Student: Our target is Doc, the bacterial "death on curing" toxin. The site in question is mostly helical, with a contribution from one strand.

The target sequence is: MRVRWLPEARQDAQRLYDFLIDKDPMAAARAMETLLIGADRLAEMPEVGRPMSDETGRRELYLPFGAGAYVLRYMIDRENVVIIRVWQGREHR

The starting binder, a nanobody, is: QLQLVESGGGLVQAGGSMRLSCAASRNIPLFLPGWHRQAPGKQRELVAKIGLERTEYADSVKGRFTISRDNTKNTVYLQMNSLKVEDTAVYYCAARYLFDEDIYWGQGTQVTVSS

Here is the predicted structure of the unmutated complex.
């Protein structure tokens, strides 16, 4: 499937990058690679993320990073995986 | 939307040097920049690109051309040294958003290398 990022999700990724780049440029690079790998996984396996409990058809994929995780909130729209939001969260069991 | 504007093209003697600039309308750190060119009667070809992990060049320009970026100025550069007549082309700035397949193109700038 094709992956598409909504404008708000692109702004989210920019904020995540900006948070890291001046503190640890190598971590900023690894963070973006983590998001790329996650998006590629969704292109291949769109239903791998956990369905949200709100029954909207939205899903969340958790990507381990450091002591926490990045969360990709997305939905499947015909032949597209649409990334809606991205943020850094704590790891959950 | 991202908009790209090239500058710095023109006429140059063979063996000379020229620097192309590409000004971006917004912050570009999450875009992967590149330069392409199209010579008369040929298909557009990649010249140089900055990827996430490495910079790539076409074989025909290795050692002579250098791509670079200045994120504080939202600008991408192509330094062209030891220019040859076969480098004559319209040069296009390109930027690909890191996380999808959208590519943004500039209008192009003519580079003419005379013997």
């Amino acid at each position: 499937m094709r992956v598409r990022w909504l404008p708000e999700a692109r702004q989210d990724a920019q904020r995540l990058y900006d948070f890291l780049i001046d503190k640890d440029p190598m971590a900023a690079a690894r963070a973006m690679e983590t998001l790329l790998i996650g998006a590629d996984r969704l292109a291949e396996m769109p239903e791998v993320g956990r369905p949200m409990s709100d029954e909207t058809g939205r899903r969340e994929l958790y990507l381990p990073f450091g002591a926490g995780a990045y969360v990709l909130r997305y939905m499947i729209d015909r032949e597209n995986v649409v990334i809606i939001r991205v943020w850094q969260g704590r790891e959950h069991r | 939307q991202l908009q790209l504007v090239e500058s710095g093209g023109g006429l140059v003697q063979a063996g000379g040097s020229m620097r192309l600039s590409c000004a971006a309308s917004r912050n570009i750190p999450l875009f992967l920049p590149g330069w392409h060119r199209q010579a008369p009667g040929k298909q557009r070809e990649l010249v140089a690109k900055i990827g996430l992990e490495r910079t790539e060049y076409a074989d025909s320009v290795k050692g002579r051309f250098t791509i670079s970026r200045d994120n504080t100025k939202n600008t991408v550069y192509l330094q062209m040294n030891s220019l040859k007549v076969e480098d004559t082309a319209v040069y296009y700035c390109a930027a690909r958003y890191l996380f999808d397949e959208d590519i943004y193109w500039g209008q192009g700038t003519q580079v003419t290398v005379s013997s």

How should I read the comparisons?

Tutor: Every structure and binding effect here is a computational prediction, not a measurement. Each mutant is compared with the parent, the best design so far. Numbering runs sequentially along each chain, not by an antibody scheme.

Student: What would you expect Tyr97Asn with Ile103Ser to do to binding strength?

Tutor: Probably weaken it. Both sit in the binder's CDR3 loop, but neither the start nor the mutant docks convincingly, so contacts cannot say why.

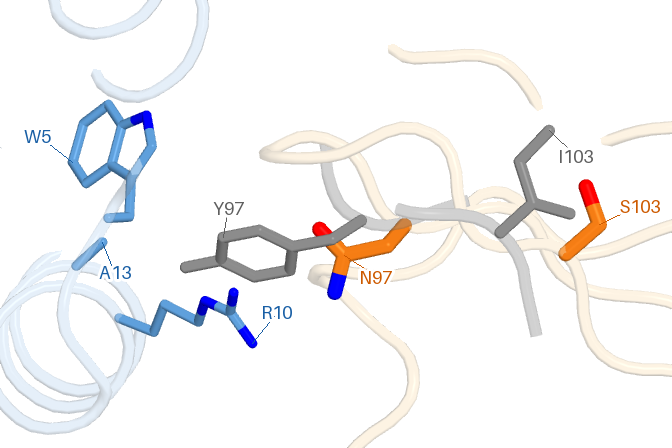
Tyr97Asn and Ile103Ser are shown with target Trp5, Arg10 and Ala13, with old side chains gray, new ones orange and target residues blue. The close-ups each come from a single predicted structure, whose polar contacts are dashed; the description keeps to bonds found in a majority of the models.

Student: If you tried Asp102Glu, what would you anticipate?

Tutor: Essentially no predicted change. This CDR3 substitution lengthens the side chain and keeps its charge. The pose stays uncertain, and the parent stands.

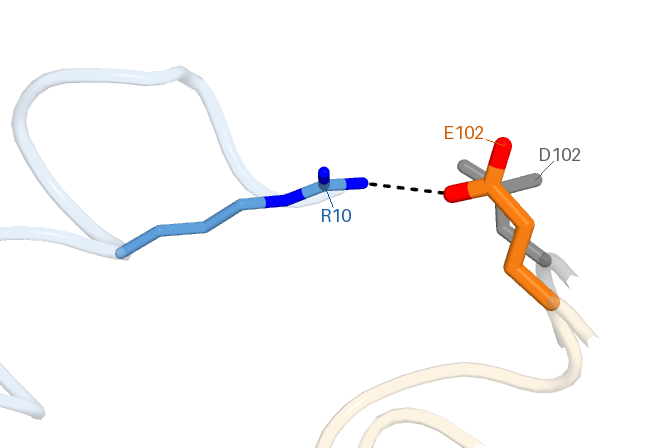
Asp102Glu is shown with target Arg10.

Student: Does Leu30Met with Phe99Val make the association less stable?

Tutor: Yes, it is predicted to. CDR1 gets a more flexible side chain and CDR3 loses a ring, but without a reliable pose the cause is unclear.

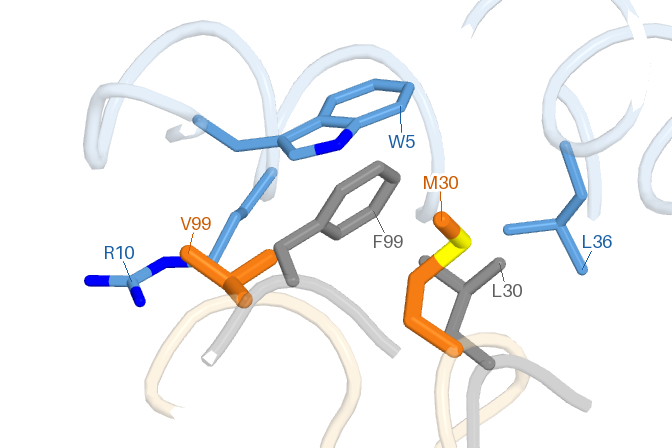
Phe99Val and Leu30Met are shown with target Trp5, Arg10 and Leu36, the old binder laid onto the new pose.

Student: Describe the predicted consequence of Asp100Gly.

Tutor: None. Removing this CDR3 acid leaves the binder's placement unresolved, and the substitution is not kept.

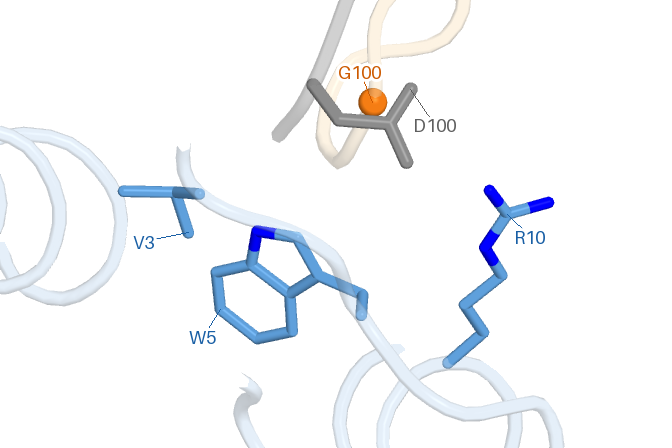
Asp100Gly is shown with target Val3, Trp5 and Arg10.

Student: Does Pro29Gly cost us anything in binding?

Tutor: No, it gains predicted binding and becomes the parent. A credible pose now appears. Gly29, in CDR1, only grazes target Tyr17, so the benefit may come from replacing rigid proline and letting the loop settle.

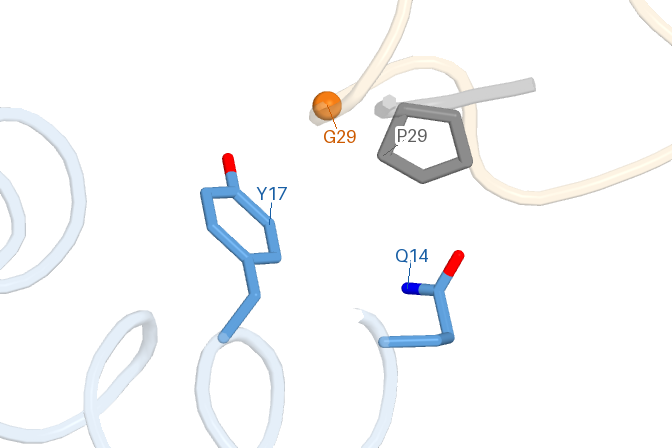
Pro29Gly is shown with target Gln14 and Tyr17.

Student: Consider Phe99Thr with Asp100Gln. Does it raise, lower or preserve binding?

Tutor: It lowers predicted binding sharply. The parent's Phe99 nestles against target Trp5, Ala13, Met32, Leu35 and Leu36, while its Asp100 forms a salt bridge with target Arg10. The mutant gives up both ring and charge and has no dependable pose. Either loss could be responsible.

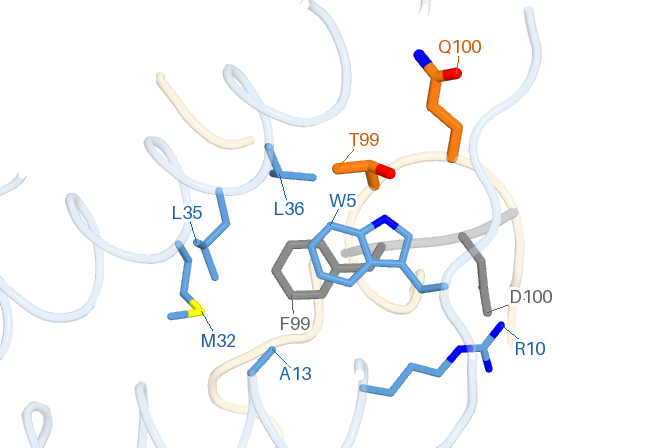
Phe99Thr and Asp100Gln are laid onto the parent's pose, with target Trp5, Arg10, Ala13, Met32, Leu35 and Leu36.

Student: What would you expect from Arg26Tyr with Leu30Ile, if anything?

Tutor: Probably weaker binding. In the parent's CDR1, Arg26 just brushes target Gln14, whereas Leu30 rests against target Ala13, Gln14, Tyr17 and Met32. The mutant's placement is uncertain. Isoleucine branches nearer the backbone and may fit less well, though its effect is not isolated.

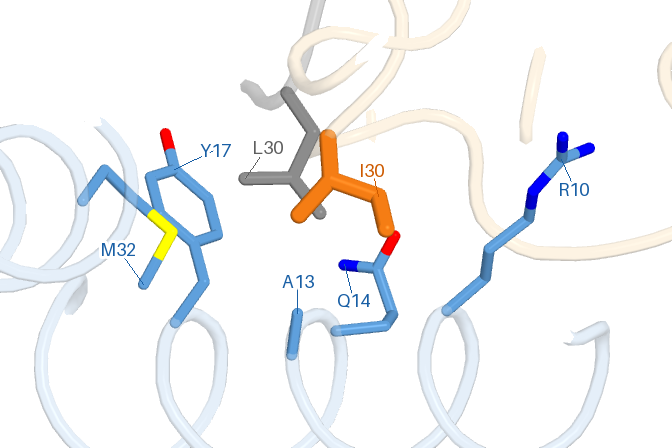
Leu30Ile is shown with target Arg10, Ala13, Gln14, Tyr17 and Met32.

Student: If you tried Arg26Ser alone, what would you anticipate?

Tutor: A predicted decline. The pose becomes unreliable, which arginine's faint contact with target Gln14 hardly explains.

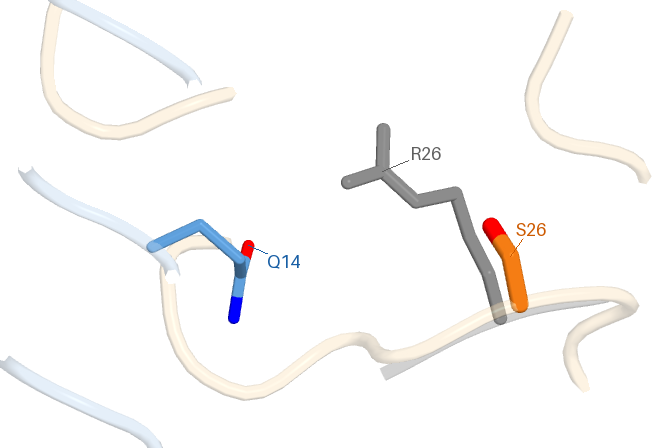
Arg26Ser is shown with target Gln14.

Student: Does Tyr97Asp make the association less stable?

Tutor: Yes, the modelled association is less stable. The parent's Tyr97 lies against target Arg10. Aspartate could in principle pair with that arginine, but no convincing pose emerges, suggesting that this parent benefits from the ring.

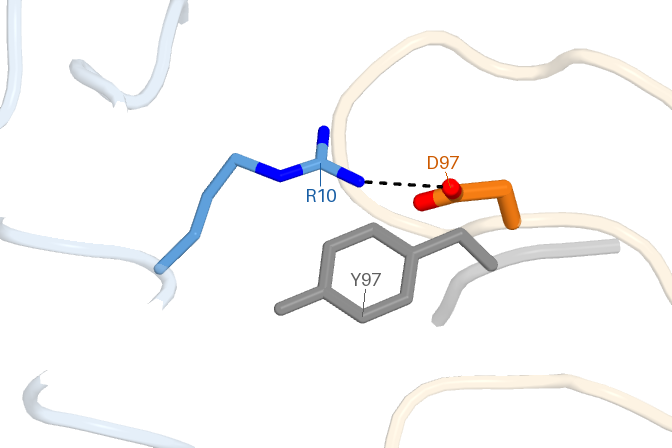
Tyr97Asp is shown with target Arg10.

Student: Briefly, what is the consequence of Tyr97Lys?

Tutor: A large predicted decline. Lysine removes the ring and would bring a positive charge near target Arg10. The pose is unresolved, but repulsion could explain why it fares worse than aspartate.

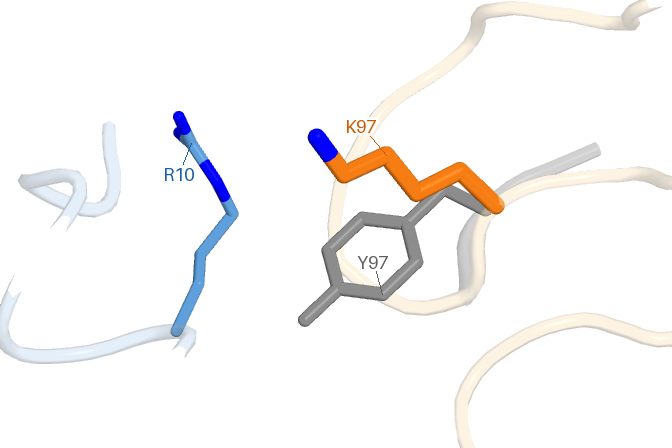
Tyr97Lys is shown with target Arg10.

Student: Does Phe99Val alone cost us anything?

Tutor: Yes, much predicted binding is lost, along with any clear pose. Valine is hydrophobic too, but probably too small to span the target patch from Trp5 to Met32 and Leu36. This time the loss traces to Phe99 alone.

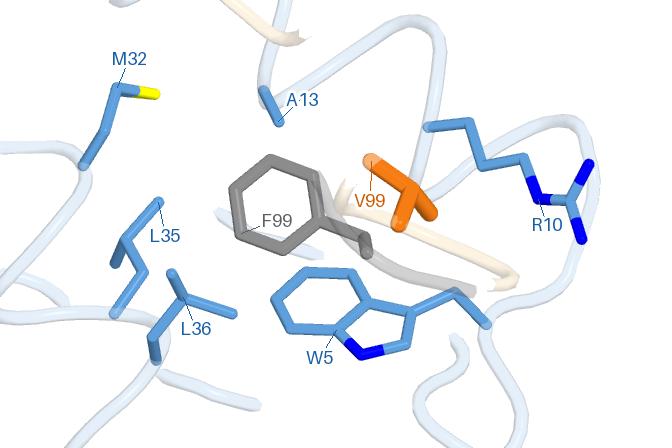
Phe99Val is laid onto the parent's pose, with target Trp5, Arg10, Ala13, Met32, Leu35 and Leu36.

Student: Consider Tyr97Phe with Ile103Ser. Does it raise, lower or preserve binding?

Tutor: It raises predicted binding, and both substitutions carry forward. Phe97 keeps the contact with target Arg10 and adds Trp5, perhaps fitting better without the hydroxyl. Binder Asp100 now meets that tryptophan and hydrogen-bonds to its backbone, while binder Asp102 meets the arginine. Position 103 has no lasting target contact before or after, but could contribute indirectly.

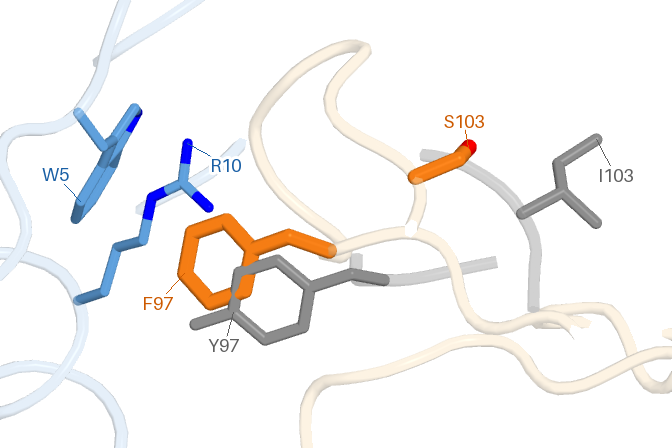
Tyr97Phe and Ile103Ser are shown with target Trp5 and Arg10.

Student: What would you expect Phe31Tyr, Pro33Met and Phe97Asp together to do?

Tutor: Probably strengthen binding greatly, and this mutant becomes the parent. The pose shifts. Asp97 gives up the ring's contact with target Trp5 but lies against Arg10 and forms a salt bridge with it. In CDR1, position 31 goes from no steady contact to skimming that arginine, while position 33 still makes none.

Elsewhere, binder Leu30 trades target Ala13 for Arg10, and CDR2's Leu52 and Glu53 reach target Met32 and Ala29, respectively. Binder Asn27 leaves target Gln14, and binder Asp100 loses its backbone hydrogen bond. Since aspartate at 97 hurts in an earlier parent, its value seems to depend on its surroundings. No single substitution can take the credit.

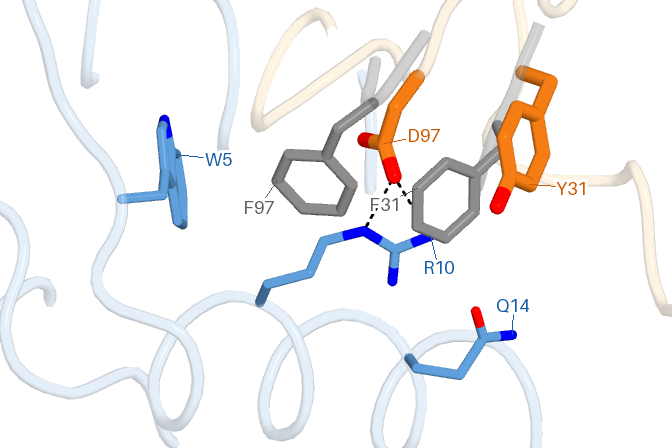
Phe97Asp and Phe31Tyr are shown with target Trp5, Arg10 and Gln14.

Student: If you tried Gly51Val, what would you anticipate?

Tutor: A predicted improvement, and it is kept. Neither residue at this CDR2 position steadily touches the target, so valine may act by shaping the loop. Binder Leu52 gains contact with target Ala29. Binder Glu53 settles against target Pro25 and Met26 and no longer sits near the like charge of target Glu33. These changes apparently outweigh a lost hydrogen bond between binder Asn71 and target Tyr17.

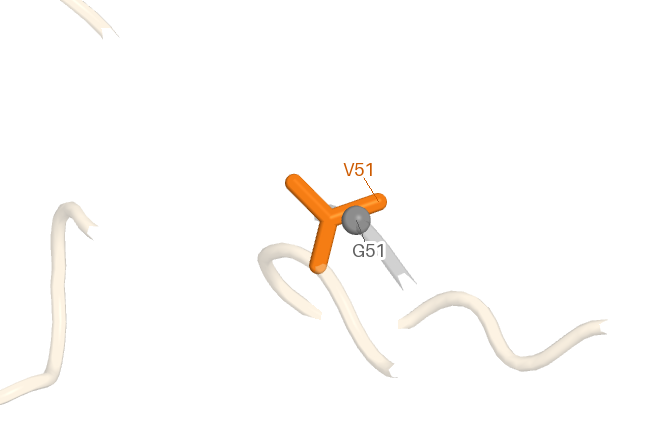
Gly51Val is shown with no target residue close enough to draw.

Student: Does Leu98Lys make the association less stable?

Tutor: Yes, far less stable in the prediction. Leu98, in CDR3, leans on target Leu36, and the mutant cannot be placed reliably. A charged side chain probably suits that greasy contact poorly.

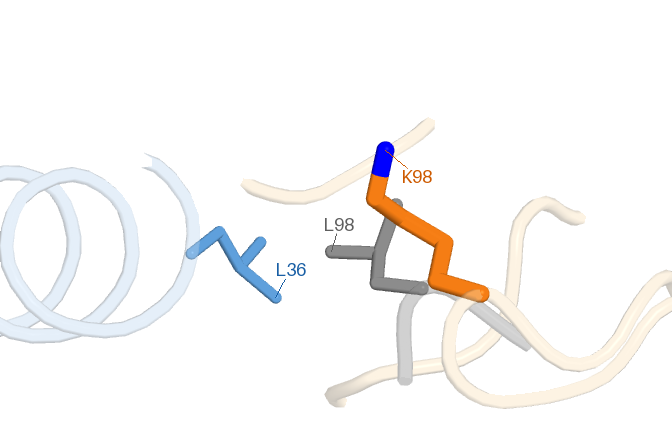
Leu98Lys is shown with target Leu36.

Student: Describe the predicted consequence of Asp97Gly.

Tutor: Decline. Glycine loses both the packing and the salt bridge with target Arg10, and binder Leu30 loses touch with that arginine too. This supports a role for aspartate in this parent, although glycine's flexibility may also matter.

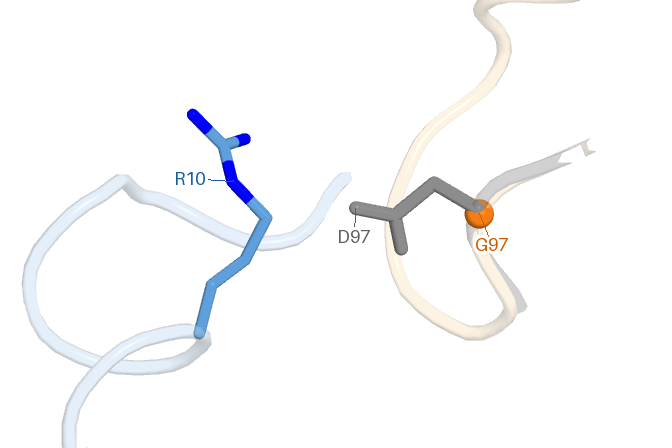
Asp97Gly is shown with target Arg10.

Student: Which design comes out best overall?

Tutor: The parent that results from Gly51Val, which is predicted to bind far better than the start and has a confidently modelled interface. It carries Pro29Gly, Phe31Tyr, Pro33Met, Gly51Val, Tyr97Asp and Ile103Ser.

Its sequence is: QLQLVESGGGLVQAGGSMRLSCAASRNIGLYLMGWHRQAPGKQRELVAKIVLERTEYADSVKGRFTISRDNTKNTVYLQMNSLKVEDTAVYYCAARDLFDEDSYWGQGTQVTVSS

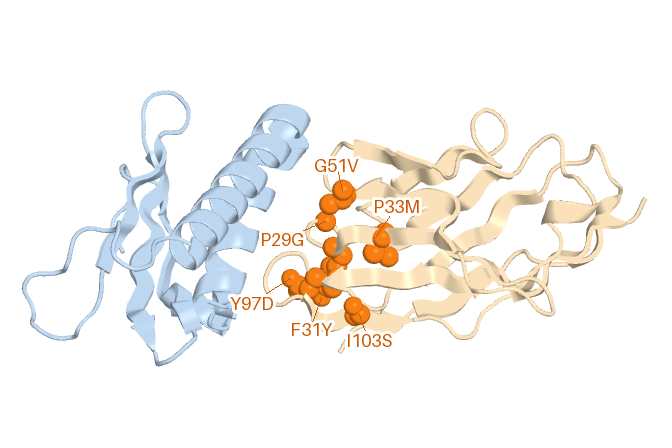
The final complex is shown with the target pale blue, the binder pale orange and side chains that differ from the start as orange spheres.

Student: So what does this target want from a binder?

Tutor: The predictions favor a hydrophobic center with complementary charges beside it. Keep a large aromatic at binder position 99, against target Trp5, Arg10, Ala13, Met32 and Leu36. Flank it with leucines: at 98 against target Leu36, and at 30 against target Arg10, Gln14, Tyr17 and Met32. At binder position 97, a ring suits target Arg10 in the earlier pose, and aspartate suits it in the final one.

CDR2 extends the interface, with Leu52 on target Ala29, Met32 and Glu33, Glu53 on target Pro25, Met26 and Ala29, and Arg54 in a salt bridge with target Glu33, though no mutant tests those three positions directly. Binder Gly29 and Val51 are also favored, probably for loop shape. The predictions argue against shrinking binder Phe99, placing lysine at 97 or 98, stripping Asp97 to glycine, or replacing Arg26 with serine.